Biochemist: The target is an HTH araC/xylS-type domain-containing protein from Bacillaceae.

Target sequence: MPLKRGIKENIEKLSSLHPMHQKISEISTYLNDHYHMKITLEKVAKHFYISPSYLSHTFKKITGFQYKEYLQIIRLREAKRLLRESDEQIAQIADKTGYEHPANFPVIFKKITGITPGQYRKSYRT

Starting minibinder: MSEEERERLAREILRAMEEEQRLHRESRRRFMRRLREARRRRRRLSGSSPSYRRAIRRELEEDDAIIDMILGLIAYYKELSKLMDQL

Here is the predicted structure of the unmutated complex.
């Protein structure tokens, strides 16, 4: 009796969860491909034909991150790479990594990392 | 695939999904802790000794490792989706 009752329980549970995980996988891939653009929660929700509220809730439920936090993480990784690997101006790096206003990038970068982009770059140079 | 084999695969996928979510929560906690510590690194950076700079670099490298782990977990969702398609 317990074995027969349990045989389909995991399939049914997975069927209810699969659409949410599939959607979040697609959204995450989209963010990694388009982080350099102006991609607000509302624009992404529209692109995937879901409400902004559904995106916000589901993204946090599945990934543990708020949408904006996750996008900041992607942008931060790429900004750090450019700071280490190039001599591009701080304003150019901000633009390439999706920061709408170059003046905001150093402030956000320092808030997250504790140092300025310039200080970060110097730490990787002799 | 038999009904029992499908059920076993579904159970394994569910276990992997739960582990994935746990890893994401752990990664977020570690990342948020590093954000709270950012002001301490800023105060210590005002010193310029070589040992202080080496300590800051190690902390920054740890942050990078956490970031890579967070972003790497997304690829895992793609693999789970492939397994789910087999059901």

Structural biologist: The structures and the changes in binding all come from computed predictions for each variant, with nothing measured.

Biochemist: The first trial is M84L, in the binder's second helix, where methionine rests against the target's L14 and H18. What happens?

Structural biologist: Predicted affinity holds steady, so the starting design remains the baseline. Leucine meets the same two residues, suggesting that either hydrophobic side chain serves.

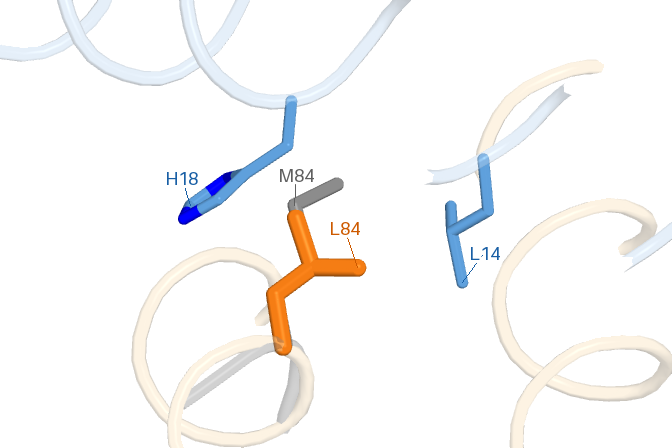
M84L beside target L14 and H18, with the old side chain gray, the new one orange and target residues blue. Dashes in these pictures mark polar contacts in a single prediction; the text counts only contacts that most of the models share.

Biochemist: What about R42K/R57Q/E61I? R42, in the first helix, lies against target K110. In the second, R57 hydrogen-bonds to the backbone of target S123 and touches Y124, which E61 grazes.

Structural biologist: Predicted affinity hardly moves, and the baseline stays. K42 has no steady partner, Q57 keeps only the hydrogen bond, and I61 takes over against Y124. Gains and losses may cancel.

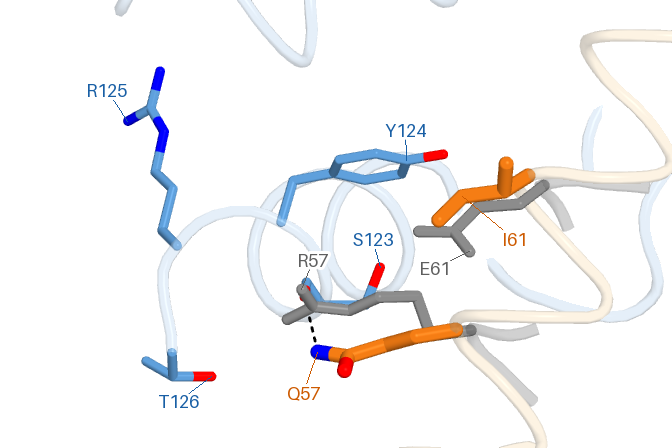
R57Q/E61I near target S123 and Y124.

Biochemist: And D63A? This second-helix aspartate only brushes target K80.

Structural biologist: Predicted affinity decreases, and the variant cannot be placed reliably on the target. So faint a contact hardly explains that, though negative charge near K80 may help.

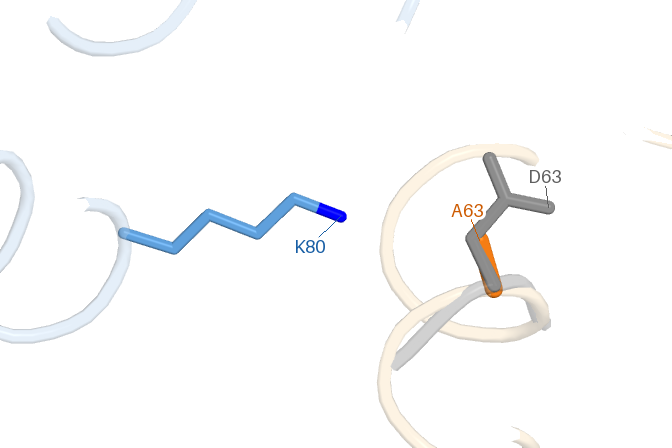
D63A with target K80.

Biochemist: Next is L45I/L60H/L71F. First-helix L45 touches target I115. In the second helix, L60 meets target I115 and Y120, while L71 nestles among Y70, I73, I74 and R77.

Structural biologist: The trio decreases predicted affinity. I45 moves to target Q119, H60 adds T113, and F71 loses Y70. A polar histidine or bulky phenylalanine may fit these hydrophobic patches poorly, but their effects can't be separated.

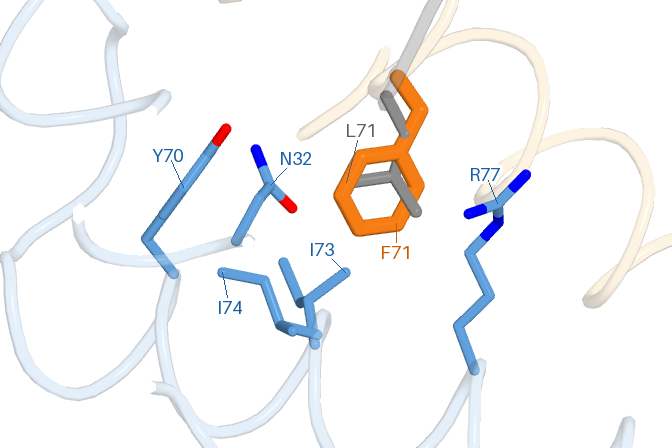
L71F among target Y70, I73, I74 and R77.

Biochemist: How does L45M/D68E/S81D fare? Besides L45 on target I115, this involves two second-helix residues: D68 skims target R77, and S81 hydrogen-bonds to Q22.

Structural biologist: Predicted affinity increases, making this the baseline. M45 keeps I115, the longer E68 reaches R77 for a salt bridge, and D81 hydrogen-bonds to target H21 and S25 while touching Q22. Binder E20 also gains a hydrogen bond to H21. The richer polar network plausibly helps, though no edit is isolated.

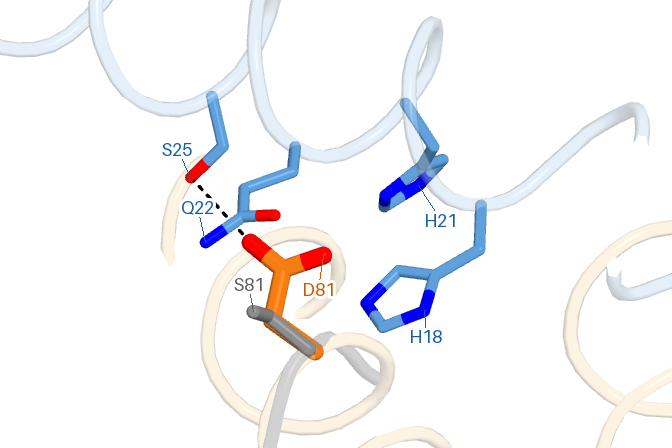
S81D near target H21, Q22 and S25.

Biochemist: Then L14Q/D64Y. The binder's first-helix L14 contacts target N10, K13 and L14. Second-helix D64 forms salt bridges with target K80 and R84 and hydrogen bonds with Y120 and Y124.

Structural biologist: There is a large decrease in predicted affinity, and no trustworthy binding arrangement emerges. Glutamine makes a hydrophobic contact polar, and tyrosine removes a charge held between two basic residues. Either could be responsible.

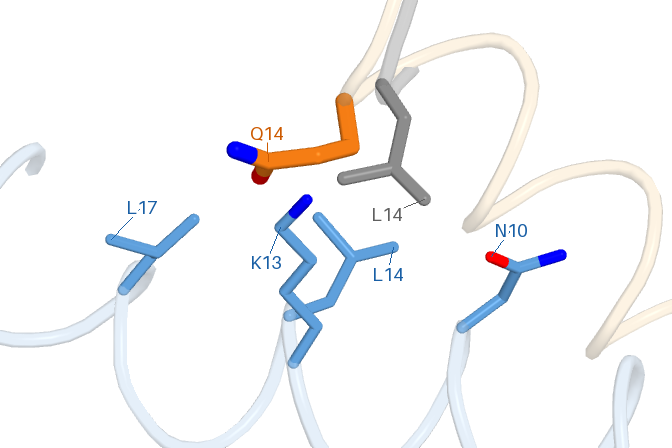
L14Q laid onto the earlier pose, with target N10, K13, L14 and L17.

Biochemist: What of A38E/E68M? First-helix A38 sits against target T113, and E68 has its salt bridge to target R77.

Structural biologist: Predicted affinity decreases. Glutamate finds no stable contact, methionine only grazes R77, and the binder shifts, with its F31 and L35 leaving target I73 and I112. Perhaps a long, charged side chain cannot fit where alanine does, although the salt bridge disappears too.

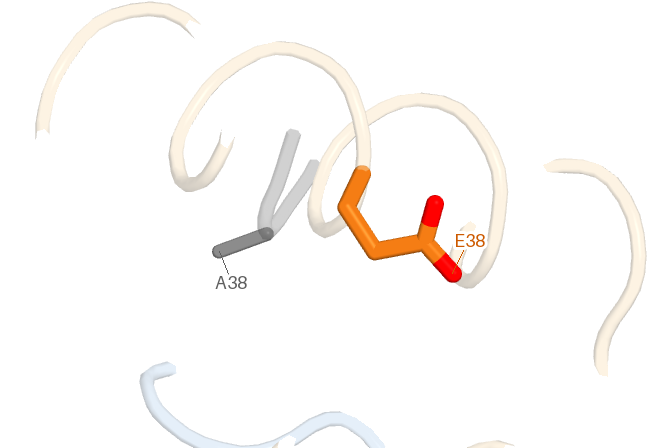
A38E with the old binder laid onto the new pose and no target residue close enough to draw.

Biochemist: And M32H/R41D/E61M? In the first helix, M32 brushes target E69 and R41 hydrogen-bonds to the backbone of target T113. E61 still skims target Y124.

Structural biologist: Predicted affinity decreases sharply. H32 hydrogen-bonds to E69 and M61 leans on Y124, but D41 loses hold of the target, and binder E20 releases H21. Aspartate cannot donate arginine's hydrogen bond, making R41D a suspect, though an unproven one.

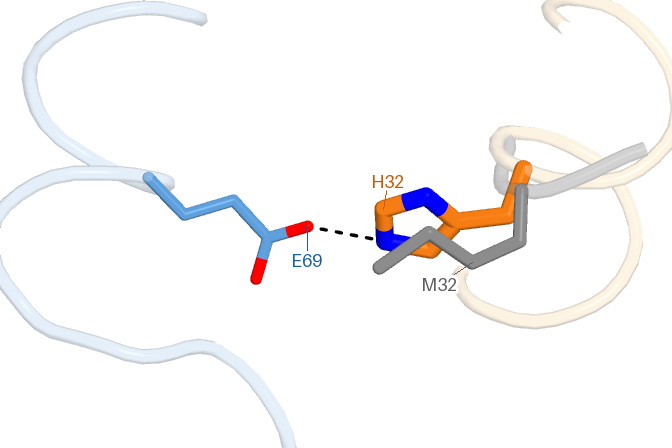
M32H with target E69.

Biochemist: Now D63K/Y77L. D63 is near target K80, and Y77, in the second helix, covers target H21, S25 and S28.

Structural biologist: Together they decrease predicted affinity. L77 keeps H21 and S25, K63 grazes target I73 and I112, and neighboring D64 loses its salt bridge to target R84. As with alanine, losing the negative charge at 63 may hurt, but this pair alone can't establish that.

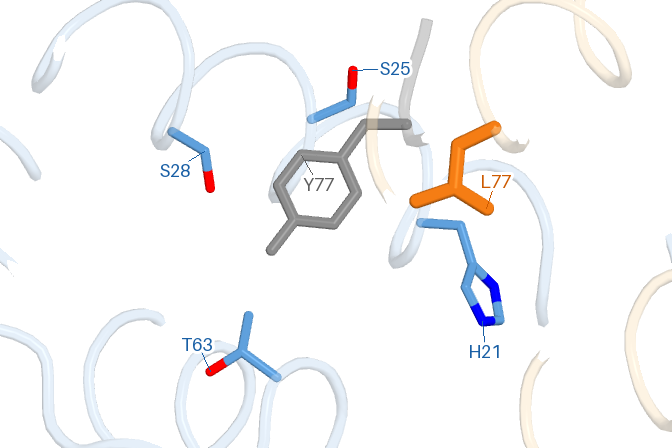
Y77L near target H21, S25 and S28.

Biochemist: What does M32I/R57T do? M32 lightly touches target E69, and R57 now lies along target S123 and Y124.

Structural biologist: It decreases predicted affinity. I32 has no steady contact, and T57 scarcely reaches S123. Threonine may be too short, since the longer glutamine holds S123 in the earlier trial. Both new residues are also beta-branched, which helices tend to disfavor.

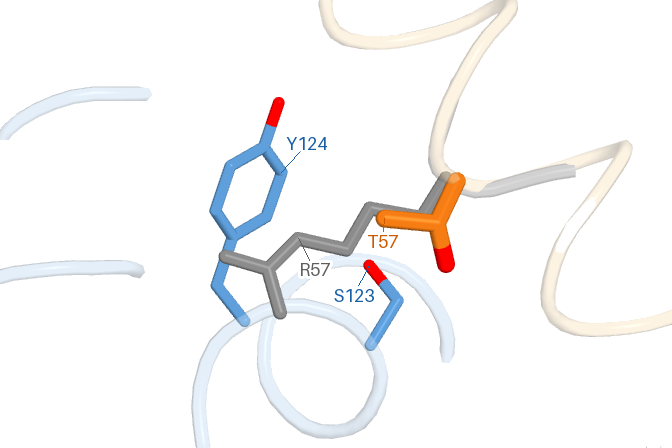
R57T with target S123 and Y124.

Biochemist: Consider R6F/L60I/D85Y. First-helix R6 grazes target I11, L60 rests on target I115 and Y120, and second-helix D85 brushes target H18.

Structural biologist: Predicted affinity decreases here. F6 settles against I11 and I60 adds K80 and T113, while Y85 finds no lasting partner. The binder shifts, breaking the bridge from its D64 to target R84 and bringing its R53 near the like-charged target K122. Those costs may outweigh the added packing.

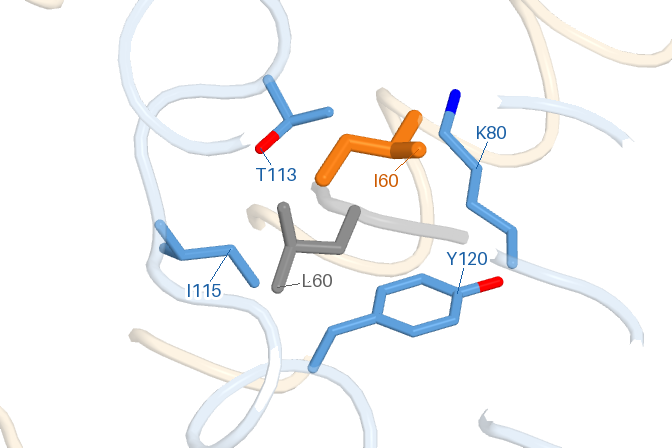
L60I with the old binder laid onto the new pose, among target K80, T113, I115 and Y120.

Biochemist: What about Y77L alone, replacing the tyrosine over target H21, S25 and S28?

Structural biologist: Predicted affinity increases, and this becomes the baseline. Leucine again keeps H21 and S25, while binder F31 gains target F65 and binder K78 hydrogen-bonds to T29. The smaller side chain may let the helices settle better. This also points to D63K as the liability in the earlier pair.

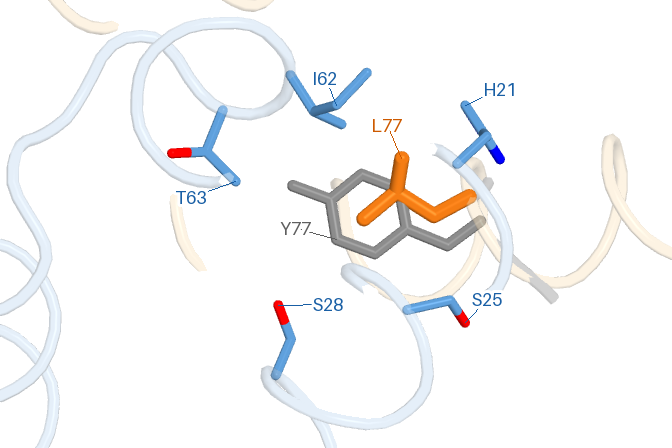
Y77L with target H21, S25, S28, I62 and T63.

Biochemist: Then comes F31Y/S51P. First-helix F31 lies against target F65 and I73, while S51, in the connecting loop, has no steady target contact.

Structural biologist: The pair increases predicted affinity and is carried forward as the baseline. Y31 keeps the same partners and P51 gains none, so the contacts don't explain it. Proline might stiffen the loop, but neither edit is tested alone.

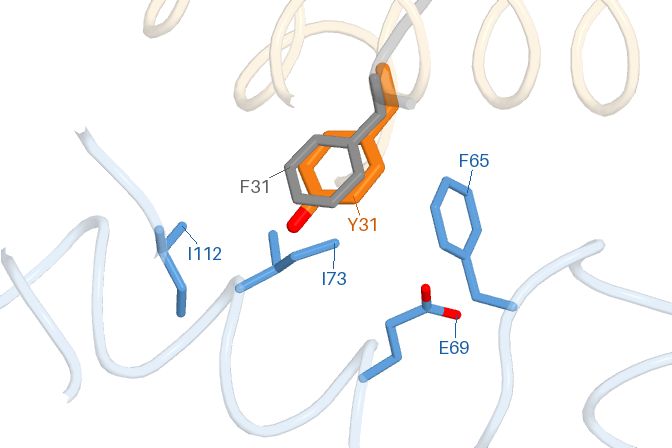
F31Y near target F65 and I73.

Biochemist: And K78R/D85R, both in the second helix? K78 now just skims target S25 and T29, and D85 hydrogen-bonds to target H18.

Structural biologist: Predicted affinity is essentially unchanged, as is the baseline. R78 keeps the same light contacts, and R85 brushes target H18, Q22 and E26. The lost hydrogen bond seems dispensable, or is offset by new ones from binder E7 to the target backbone.

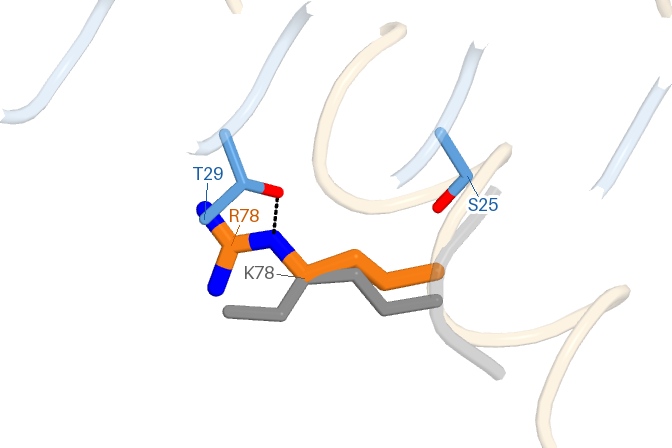
K78R with target S25 and T29.

Biochemist: How about R42G/L73I/D85R? R42 touches target K110 and G114, second-helix L73 has no steady target partner, and D85 bonds to H18.

Structural biologist: We see a decrease in predicted affinity. G42 only grazes G114, I73 stays off the target, and R85 skims H18. Since D85R is tolerated in the previous trial, the other edits look likelier causes. Glycine could loosen the helix, which lysine at 42 would preserve.

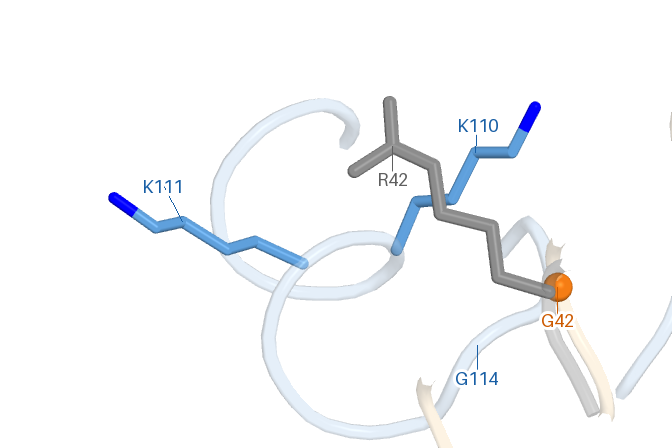
R42G near target K110, K111 and G114.

Biochemist: What happens with I74P/D85R? The binder's I74, within the second helix, contacts target S28 and Y70, and D85 again starts out bonded to H18.

Structural biologist: Predicted affinity decreases greatly. P74 keeps only S28, R85 has no steady contact, and binder E20, L80 and D81 all let go of target H21. Proline lacks the backbone hydrogen a helix needs, so it probably distorts this stretch.

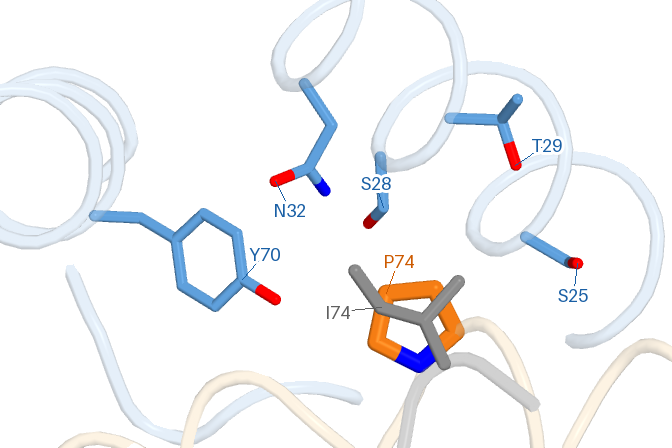
I74P near target S28 and Y70.

Biochemist: And E68A, replacing the glutamate paired with target R77?

Structural biologist: Predicted affinity stays level, and the baseline stands. Alanine makes no steady contact, so the salt bridge apparently adds little. That hints that L45M or S81D drives the earlier gain, and A38E the earlier loss.

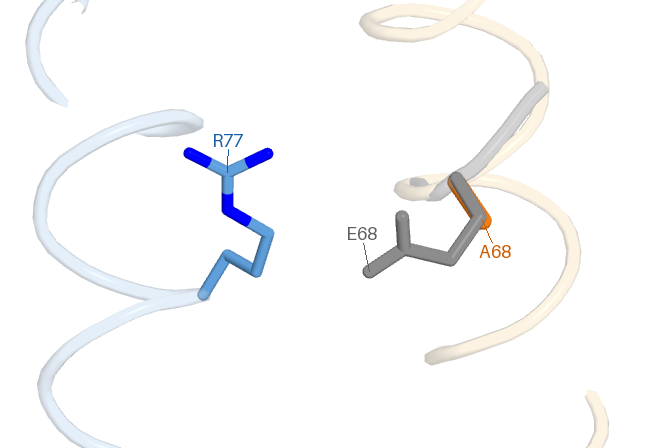
E68A with target R77.

Biochemist: Which design is best overall?

Structural biologist: The one carrying F31Y/L45M/S51P/D68E/Y77L/S81D. Its predicted affinity is far above the starting design's, and its interface is modelled with confidence.

Final sequence: MSEEERERLAREILRAMEEEQRLHRESRRRYMRRLREARRRRRRMSGSSPPYRRAIRRELEEDDAIIEMILGLIAYLKELDKLMDQL

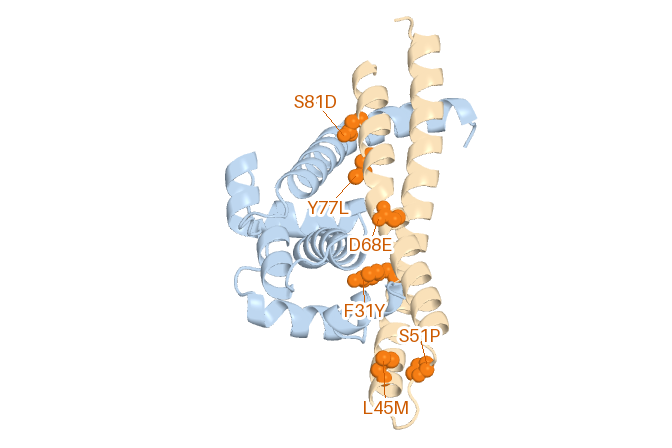
The final complex, with the target pale blue, the binder pale orange and side chains that differ from the start as orange spheres.

Biochemist: So what does this target want from a binder?

Structural biologist: The predictions favor intact helices presenting a long hydrophobic face. Binder Y31, I67, I70, L71 and I74 cover the patch around target F65, Y70 and I73. Binder M45 and L60 meet target I115, and binder L14 meets the target's own L14. Near target H21 and S25, leucine is preferred to tyrosine at binder position 77, the only gain traced to a single edit.

Among polar contacts, they favor keeping binder D63 and D64 near target K80 and R84, D81 by target H21 and S25, and R41 at the T113 backbone, with a small residue at 38. Most of that evidence comes from combined edits. Positions 68, 78, 84 and 85 tolerate the particular swaps that leave predicted affinity level. Avoid removing the acids at 63 and 64, putting acids at 38 or 41, or placing proline or glycine within the contacting helices.